Mutating a minibinder against a probable cyclic pyranopterin monophosphate synthase

The target, from Methanosarcina acetivorans: MIFVEKSFTHIEADRARMVDISEKNNVLRMARAAGEIVLSAETMEKIRTGTVEKGNVFATARVAAVLAVKKTPETIPMCHQIPITGIDVDLEIGKDSVSAVVEVRTVGKTGVEMEALTGVSVALLTVWDMVKSAEKDETGNYPHTLIRNIRVLEKLKG

The starting 65-residue binder: DEDEEYKRFFLRLFKMMKEVLERDGGNSDFVRELKEAFRELLESYIKRFPDDSELREEVEEVLSR

Backbone model:
Amino acid sequence: MIFVEKSFTHIEADRARMVDISEKNNVLRMARAAGEIVLSAETMEKIRTGTVEKGNVFATARVAAVLAVKKTPETIPMCHQIPITGIDVDLEIGKDSVSAVVEVRTVGKTGVEMEALTGVSVALLTVWDMVKSAEKDETGNYPHTLIRNIRVLEKLKG
Amino acid sequence: DEDEEYKRFFLRLFKMMKEVLERDGGNSDFVRELKEAFRELLESYIKRFPDDSELREEVEEVLSR
Repeated sequence: MIFVEKSFTHIEADRARMVDISEKNNVLRMARAAGEIVLSAETMEKIRTGTVEKGNVFATARVAAVLAVKKTPETIPMCHQIPITGIDVDLEIGKDSVSAVVEVRTVGKTGVEMEALTGVSVALLTVWDMVKSAEKDETGNYPHTLIRNIRVLEKLKG
Repeated sequence: DEDEEYKRFFLRLFKMMKEVLERDGGNSDFVRELKEAFRELLESYIKRFPDDSELREEVEEVLSR
């Protein structure tokens, strides 16, 4: 038993752990994040009718979000460069808000929730920047505009 | 001038998109999402500046790659 059995058991365990580590390191990973920006009725109407002076709000926010996801290592210093394979950005008009949902996918060693959160944050900030003239009051402040509920909805590790 | 601000903003996004596509381009799903969104921006740009055919053609070439 003693020497030979422990040697084989140890080698078998080490080999199994090496395989497990390799499979963990080469899996699909996904994260989905969401958030919303609360806007005035005037601004919501401008978005619905496509009359925002600075242009197409949702298309701009989608482009900005994708670019921000790809540039996350440049804005969040502790994030590593990740080989992102998929990004989906969904913006929806609600009653008094615009919601954003960003899904990011990779095959890699780390999760992508920071990328998804970055995409949501930039999408919503882009909406704000494009509509800020309609959101300001006479003092230049934003009495009703706010971003809220930025959070990770789901993480999956294949 | 609102028109000049619009054009400058559009061009900045176009440059950023080109840099990302050159660095990371290919047949990834994010490229599809980026190009689809930018095509919507281009359509809005054309409605506002219908005579800017040179920029339109440049953008369309990049989107068709």

The target site centers on a helical surface of A59, T60, V63, V66 and L67, bordered by charged R62, K70 and K71. Loop residues E53 to N56 lie on one side, and strand residues T85 to V89 and R105 on the other. The binder meets this site with two helices.

All structures and binding effects here are computed, and only experiments could confirm them. Each design is compared with its parent, the best design so far. Residues named up to position 48 are the binder's, and those from 53 onward are the target's.

1. What does E36D/L41T do? Binder E36 grazes target R62, while L41 rests against A59, T60 and V63. Prediction: Binding is weaker, and the parent stays. D36 makes no steady contact, and T41 keeps only A59 of those partners. A small polar threonine may suit this largely nonpolar patch poorly, though either mutation could be responsible.

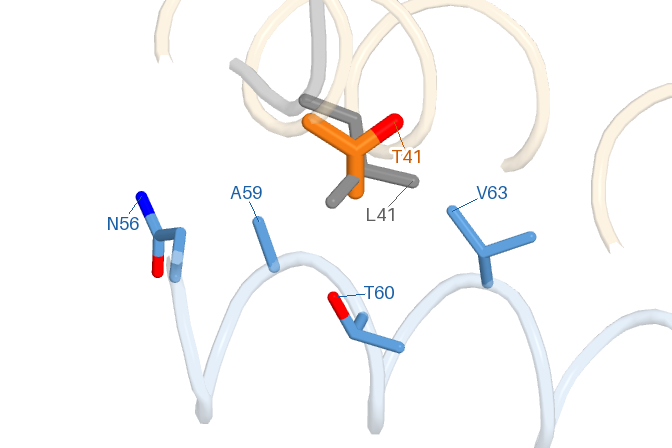
L41T near target N56, A59, T60 and V63, with the old side chain gray, the new one orange and target residues blue. Here and below, any dashes link polar atoms that lie close in one sampled model; only those that persist from model to model count as bonds in the text.

2. How does F30L/R32A fare? F30 lies against target K70, G86 and I87 and forms a backbone hydrogen bond with T85; R32 has no steady partner. Prediction: The pair is deleterious and is dropped. L30 touches V66, K70 and I87, but binder positions 29 and 30 both lose their backbone bonds to T85, which may loosen the hold on the strand.

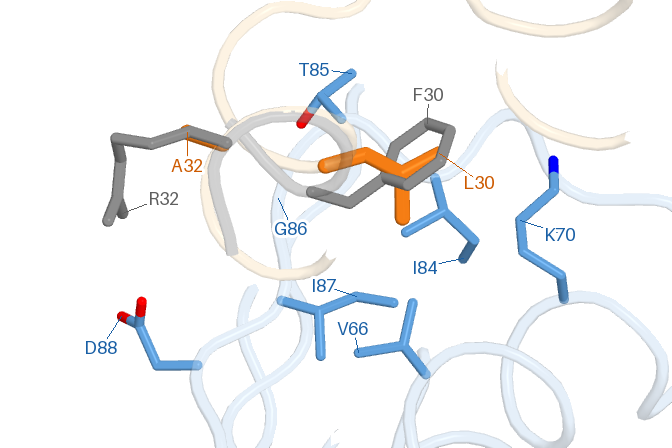
F30L/R32A with target V66, K70 and I84 to D88.

3. What follows from M17F/E36Y? Binder M17 only brushes target L67, as E36 does R62. Prediction: Binding is much weaker, so neither is kept. The binder cannot be placed reliably, leaving no contacts to explain the result.

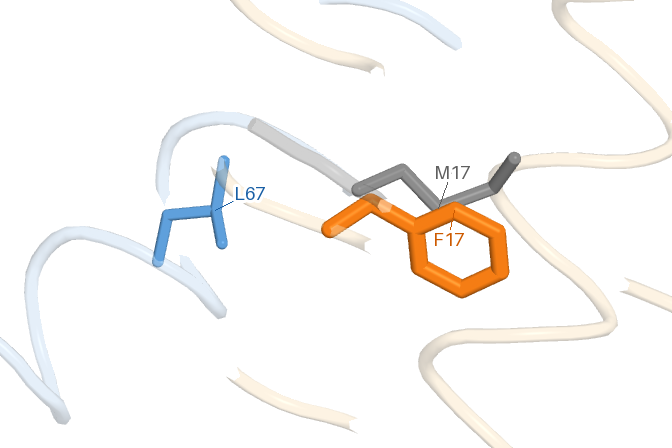
M17F beside target L67.

4. What is the effect of L13I/L34F? L13 lightly touches target T60, V63 and L67, while L34 sits against V63, V66 and L67. Prediction: This design binds far worse and is discarded. Its position on the target is uncertain. A phenylalanine ring may crowd the helical surface, but L13I could also contribute.

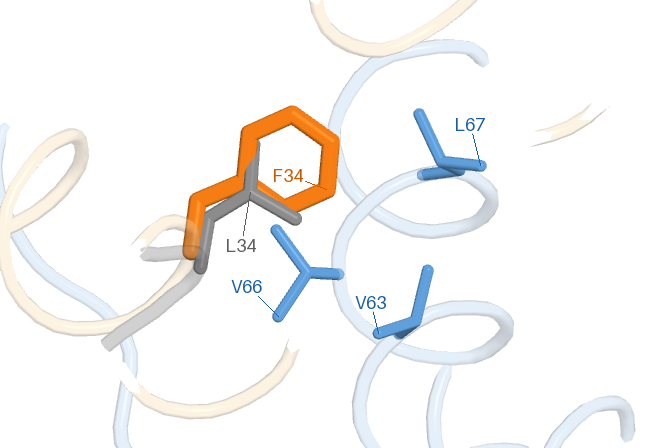
L34F facing target V63, V66 and L67.

5. What happens with E33R? Binder E33 forms a salt bridge with target R62 and a hydrogen bond to the V89 backbone, but lies near the like-charged D88. Prediction: The reversal is deleterious, and glutamate stays. R33 pairs with D88 and touches I87, giving up both original bonds. Those bonds seem to be worth more than the new charge pair.

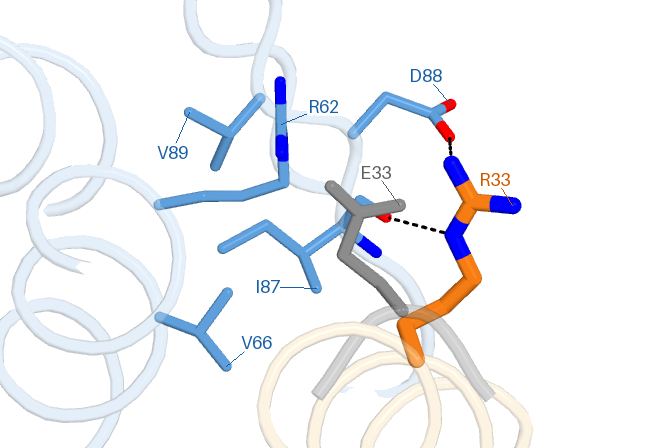
E33R among target R62, V66, I87, D88 and V89.

6. How does E33V/S44T compare? E33 links target R62 and V89, and S44 hydrogen-bonds to N56. Prediction: Binding is weaker, and the parent is retained. T44 preserves the N56 bond, whereas V33 touches only I87. The loss of glutamate's polar bonds is the likelier cause.

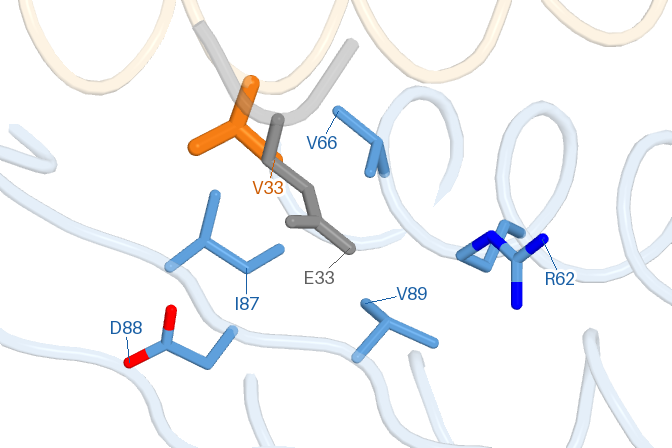
E33V with target R62, V66, I87, D88 and V89.

7. What does R23H/R48K change? Binder R23 sits near the like-charged target K71, and R48 hydrogen-bonds to the E53 backbone. Prediction: The design binds worse and is set aside. No dependable binding arrangement emerges, so the cause remains open.

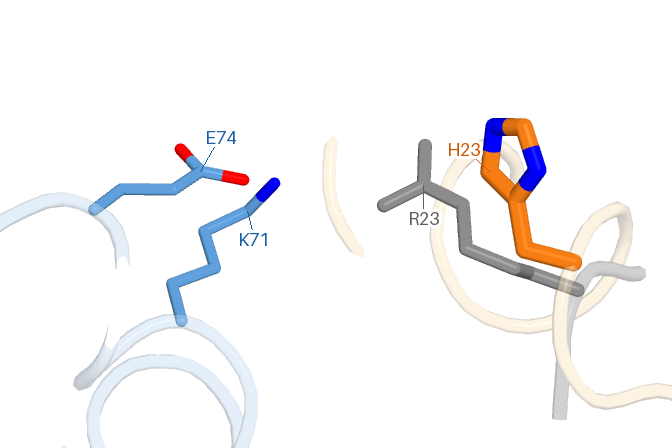
R23H near target K71 and E74.

8. What comes of D29E/L41V? D29 has a backbone bond to target T85 and a salt bridge with R105; L41 covers A59, T60 and V63. Prediction: The pair is beneficial and becomes the parent. E29 keeps both interactions, V41 retains A59 and T60, and binder L13 and E40 settle against V63 and A59 respectively. The E33–V89 and S44–N56 hydrogen bonds are lost. Valine may allow a closer fit while staying nonpolar, unlike threonine, but the longer E29 could also explain the gain.

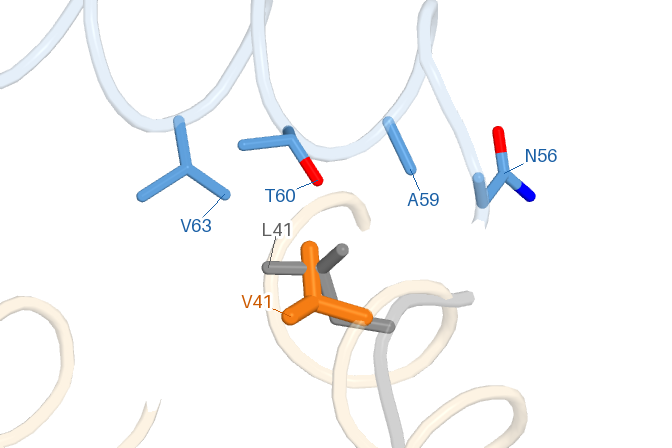
L41V with target N56, A59, T60 and V63.

9. What about E33D? In this parent, the notable neighbor of binder E33 is the like-charged target D88. Prediction: Binding is weaker, so E33 remains. D33 is still near D88, and binder E29 and F30 lose their backbone bonds to T85. Side-chain length apparently matters here as well as charge.

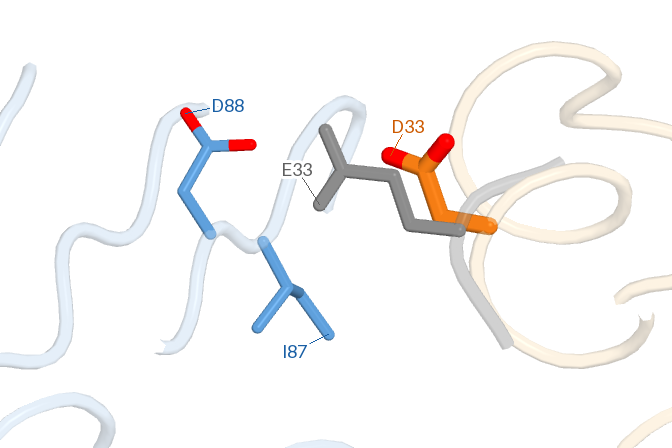
E33D beside target I87 and D88.

10. How does L34F/F38D perform? L34 contacts target V63, V66 and L67, and F38 also meets V63. Prediction: The pair is strongly deleterious and is dropped. The modelled placement is unreliable. Burying a charge beside V63 would probably be costly, and both designs containing F34 have now fared badly.

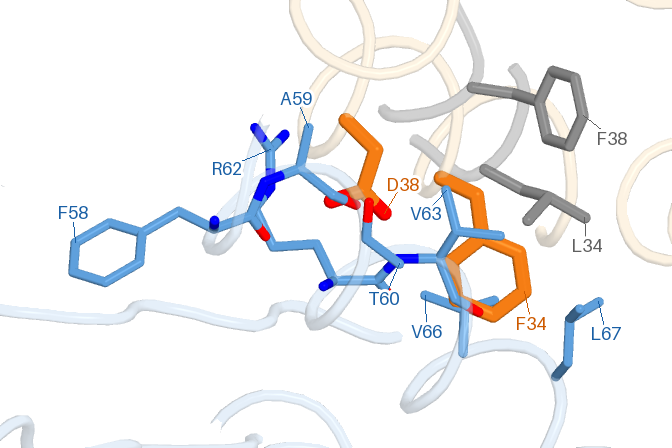
L34F/F38D laid onto the earlier design's pose, with target residues including V63, V66 and L67.

11. What does F9N/V20L bring? Binder F9 leans on target T60, and V20 on L67 and K70. Prediction: Binding is stronger, and both mutations carry forward. N9 has no steady contact, L20 keeps both partners, and E33 regains its V89 bond, although L34 loses L67. The longer leucine may fill the space by L67 better, but its effect is not isolated.

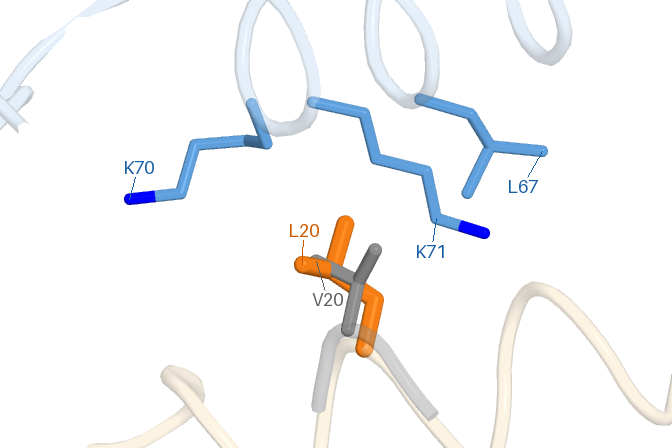
V20L with target L67, K70 and K71.

12. What results from F30M/E33M? F30 contacts target K70, G86 and I87 and bonds to the T85 backbone; E33 bonds to R62 and V89. Prediction: The design binds much worse, and the parent stands. M30 touches K70, I84 and I87, while M33 merely skims I87. The bonds to T85, R62 and V89 disappear, and nonpolar contact seems a poor replacement.

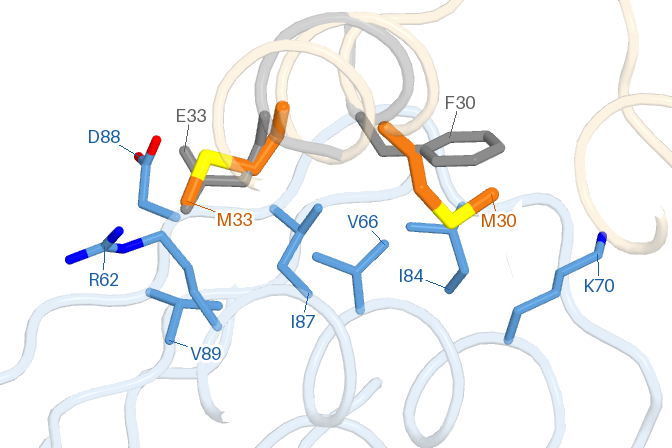
F30M/E33M with target residues including R62, K70, I84 and I87.

13. What does A37I do on its own? Binder A37 sits against target R62 and V63. Prediction: Binding is far weaker, so alanine stays. No trustworthy complex emerges. The branched isoleucine probably needs more room than this close approach allows.

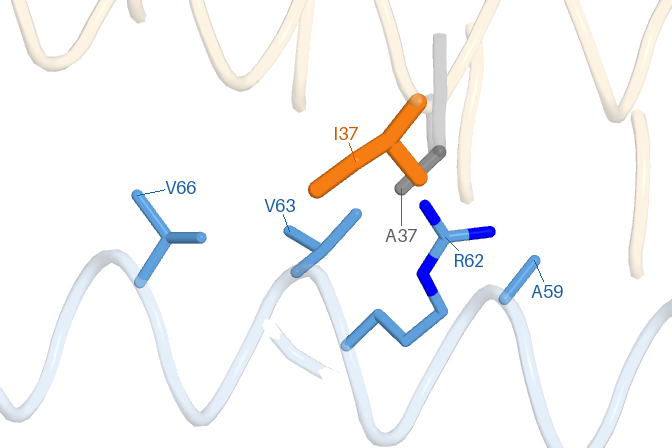
A37I facing target A59, R62, V63 and V66.

14. How does E33L/A37L turn out? E33 bonds to target R62 and V89, and A37 nestles against R62 and V63. Prediction: The pair is strongly deleterious and is not kept. L33 touches only I87, L37 only R62, and binder E29 loses its bonds to T85 and R105. Bulk at 37 may push the helix away, compounding the loss of glutamate.

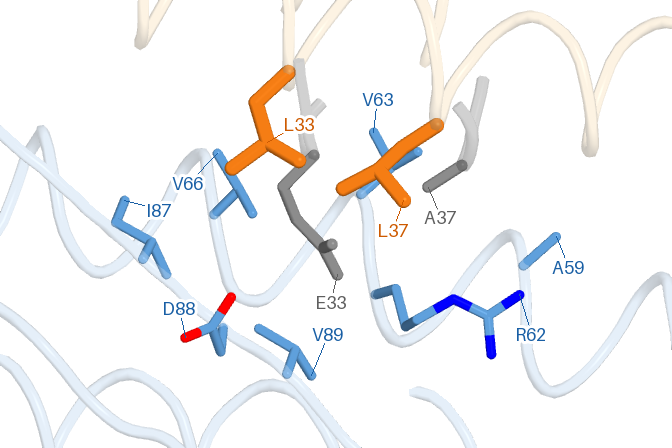
E33L/A37L with target residues including R62, V63 and I87.

15. What is the outcome of E40K/R48I? E40 touches target A59 and forms a salt bridge with R62; R48 bonds to the E53 backbone. Prediction: Binding is much weaker, and the parent is unchanged. K40 makes only glancing contact with N56 and A59, and I48 has no steady partner. Both polar anchors are gone, and lysine may also be repelled by R62.

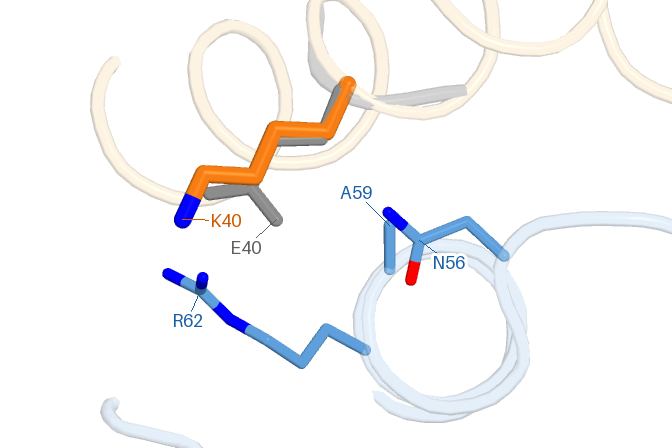
E40K near target N56, A59 and R62.

16. How does F30S alter binding? F30 rests on target K70, G86 and I87, with a backbone bond to T85. Prediction: The design binds better and becomes the parent. S30 hydrogen-bonds to K70 and touches T85, binder R32 gains a salt bridge with D88, and E33 reaches V66. The backbone bonds to T85 are lost, as with leucine and methionine, but serine's small size and hydroxyl may allow new interactions that more than compensate.

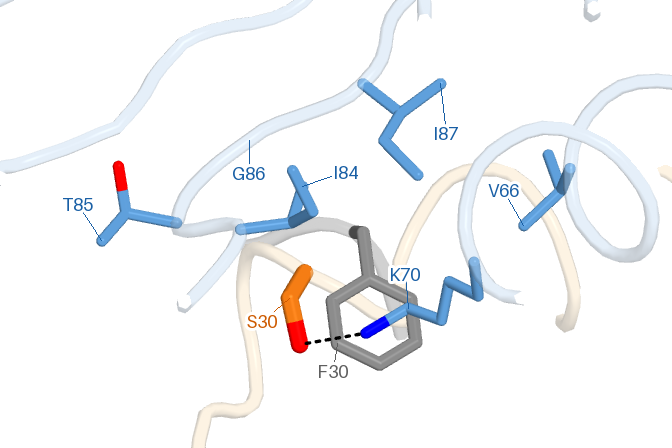
F30S with target V66, K70 and I84 to I87.

17. What does L20E/E29Q do? L20 contacts target L67 and K70; E29 touches T85 and pairs with R105 near the like-charged D88. Prediction: Binding is weaker, and neither mutation is kept. E20 adds a salt bridge with K70, and Q29 hydrogen-bonds to T85, D88 and R105. These gains may not repay placing a charge beside L67 and giving up the R105 salt bridge.

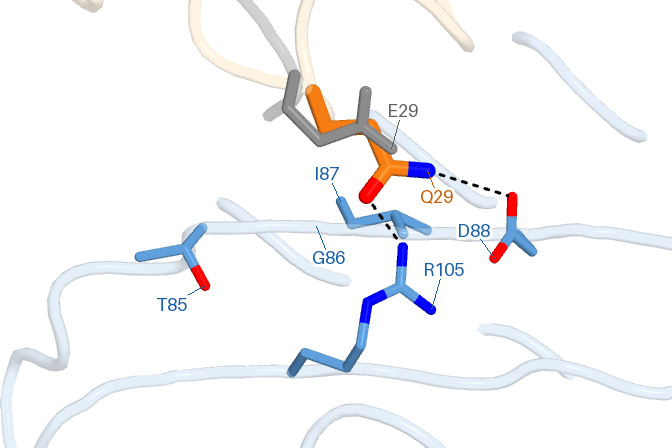
E29Q with target T85 to D88 and R105.

The best design overall is design 16, which carries F9N/V20L/D29E/F30S/L41V. It is predicted to bind far better than the starting binder, with a confidently modelled interface.

Its sequence: DEDEEYKRNFLRLFKMMKELLERDGGNSESVRELKEAFREVLESYIKRFPDDSELREEVEEVLSR

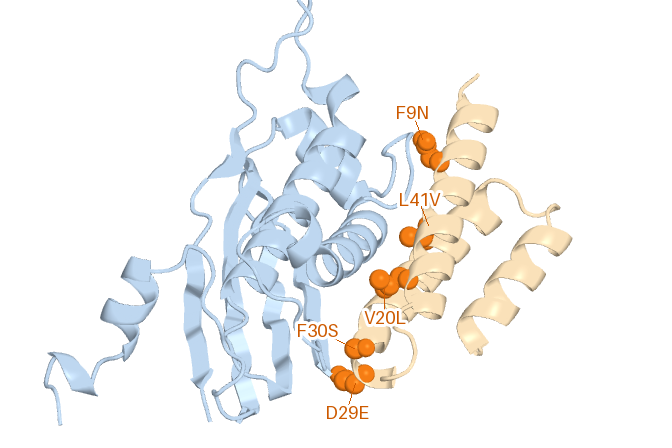
The whole final complex, with the target pale blue, the binder pale orange and side chains that differ from the start as orange spheres.

What does this target want from a binder? The predictions favor a closely fitted nonpolar center: binder L13, M16, L20, L34, F38 and V41 cover target A59, V63, V66 and L67, with a small alanine at 37. Around it, they favor acidic residues facing the target's basic ones: D24 with K70, E29 with R105, and E33 and E40 with R62. Small, polar S30 bonds to K70, while R23, R32, S44 and R48 reach target E74, D88, N56 and the E53 backbone respectively.

The clearest things to avoid are enlarging position 37 and replacing E33, even with aspartate. The predictions also disfavor phenylalanine at 34, charge at 20 or 38, threonine at 41, and loss of E40 or R48, although that evidence comes only from paired mutations.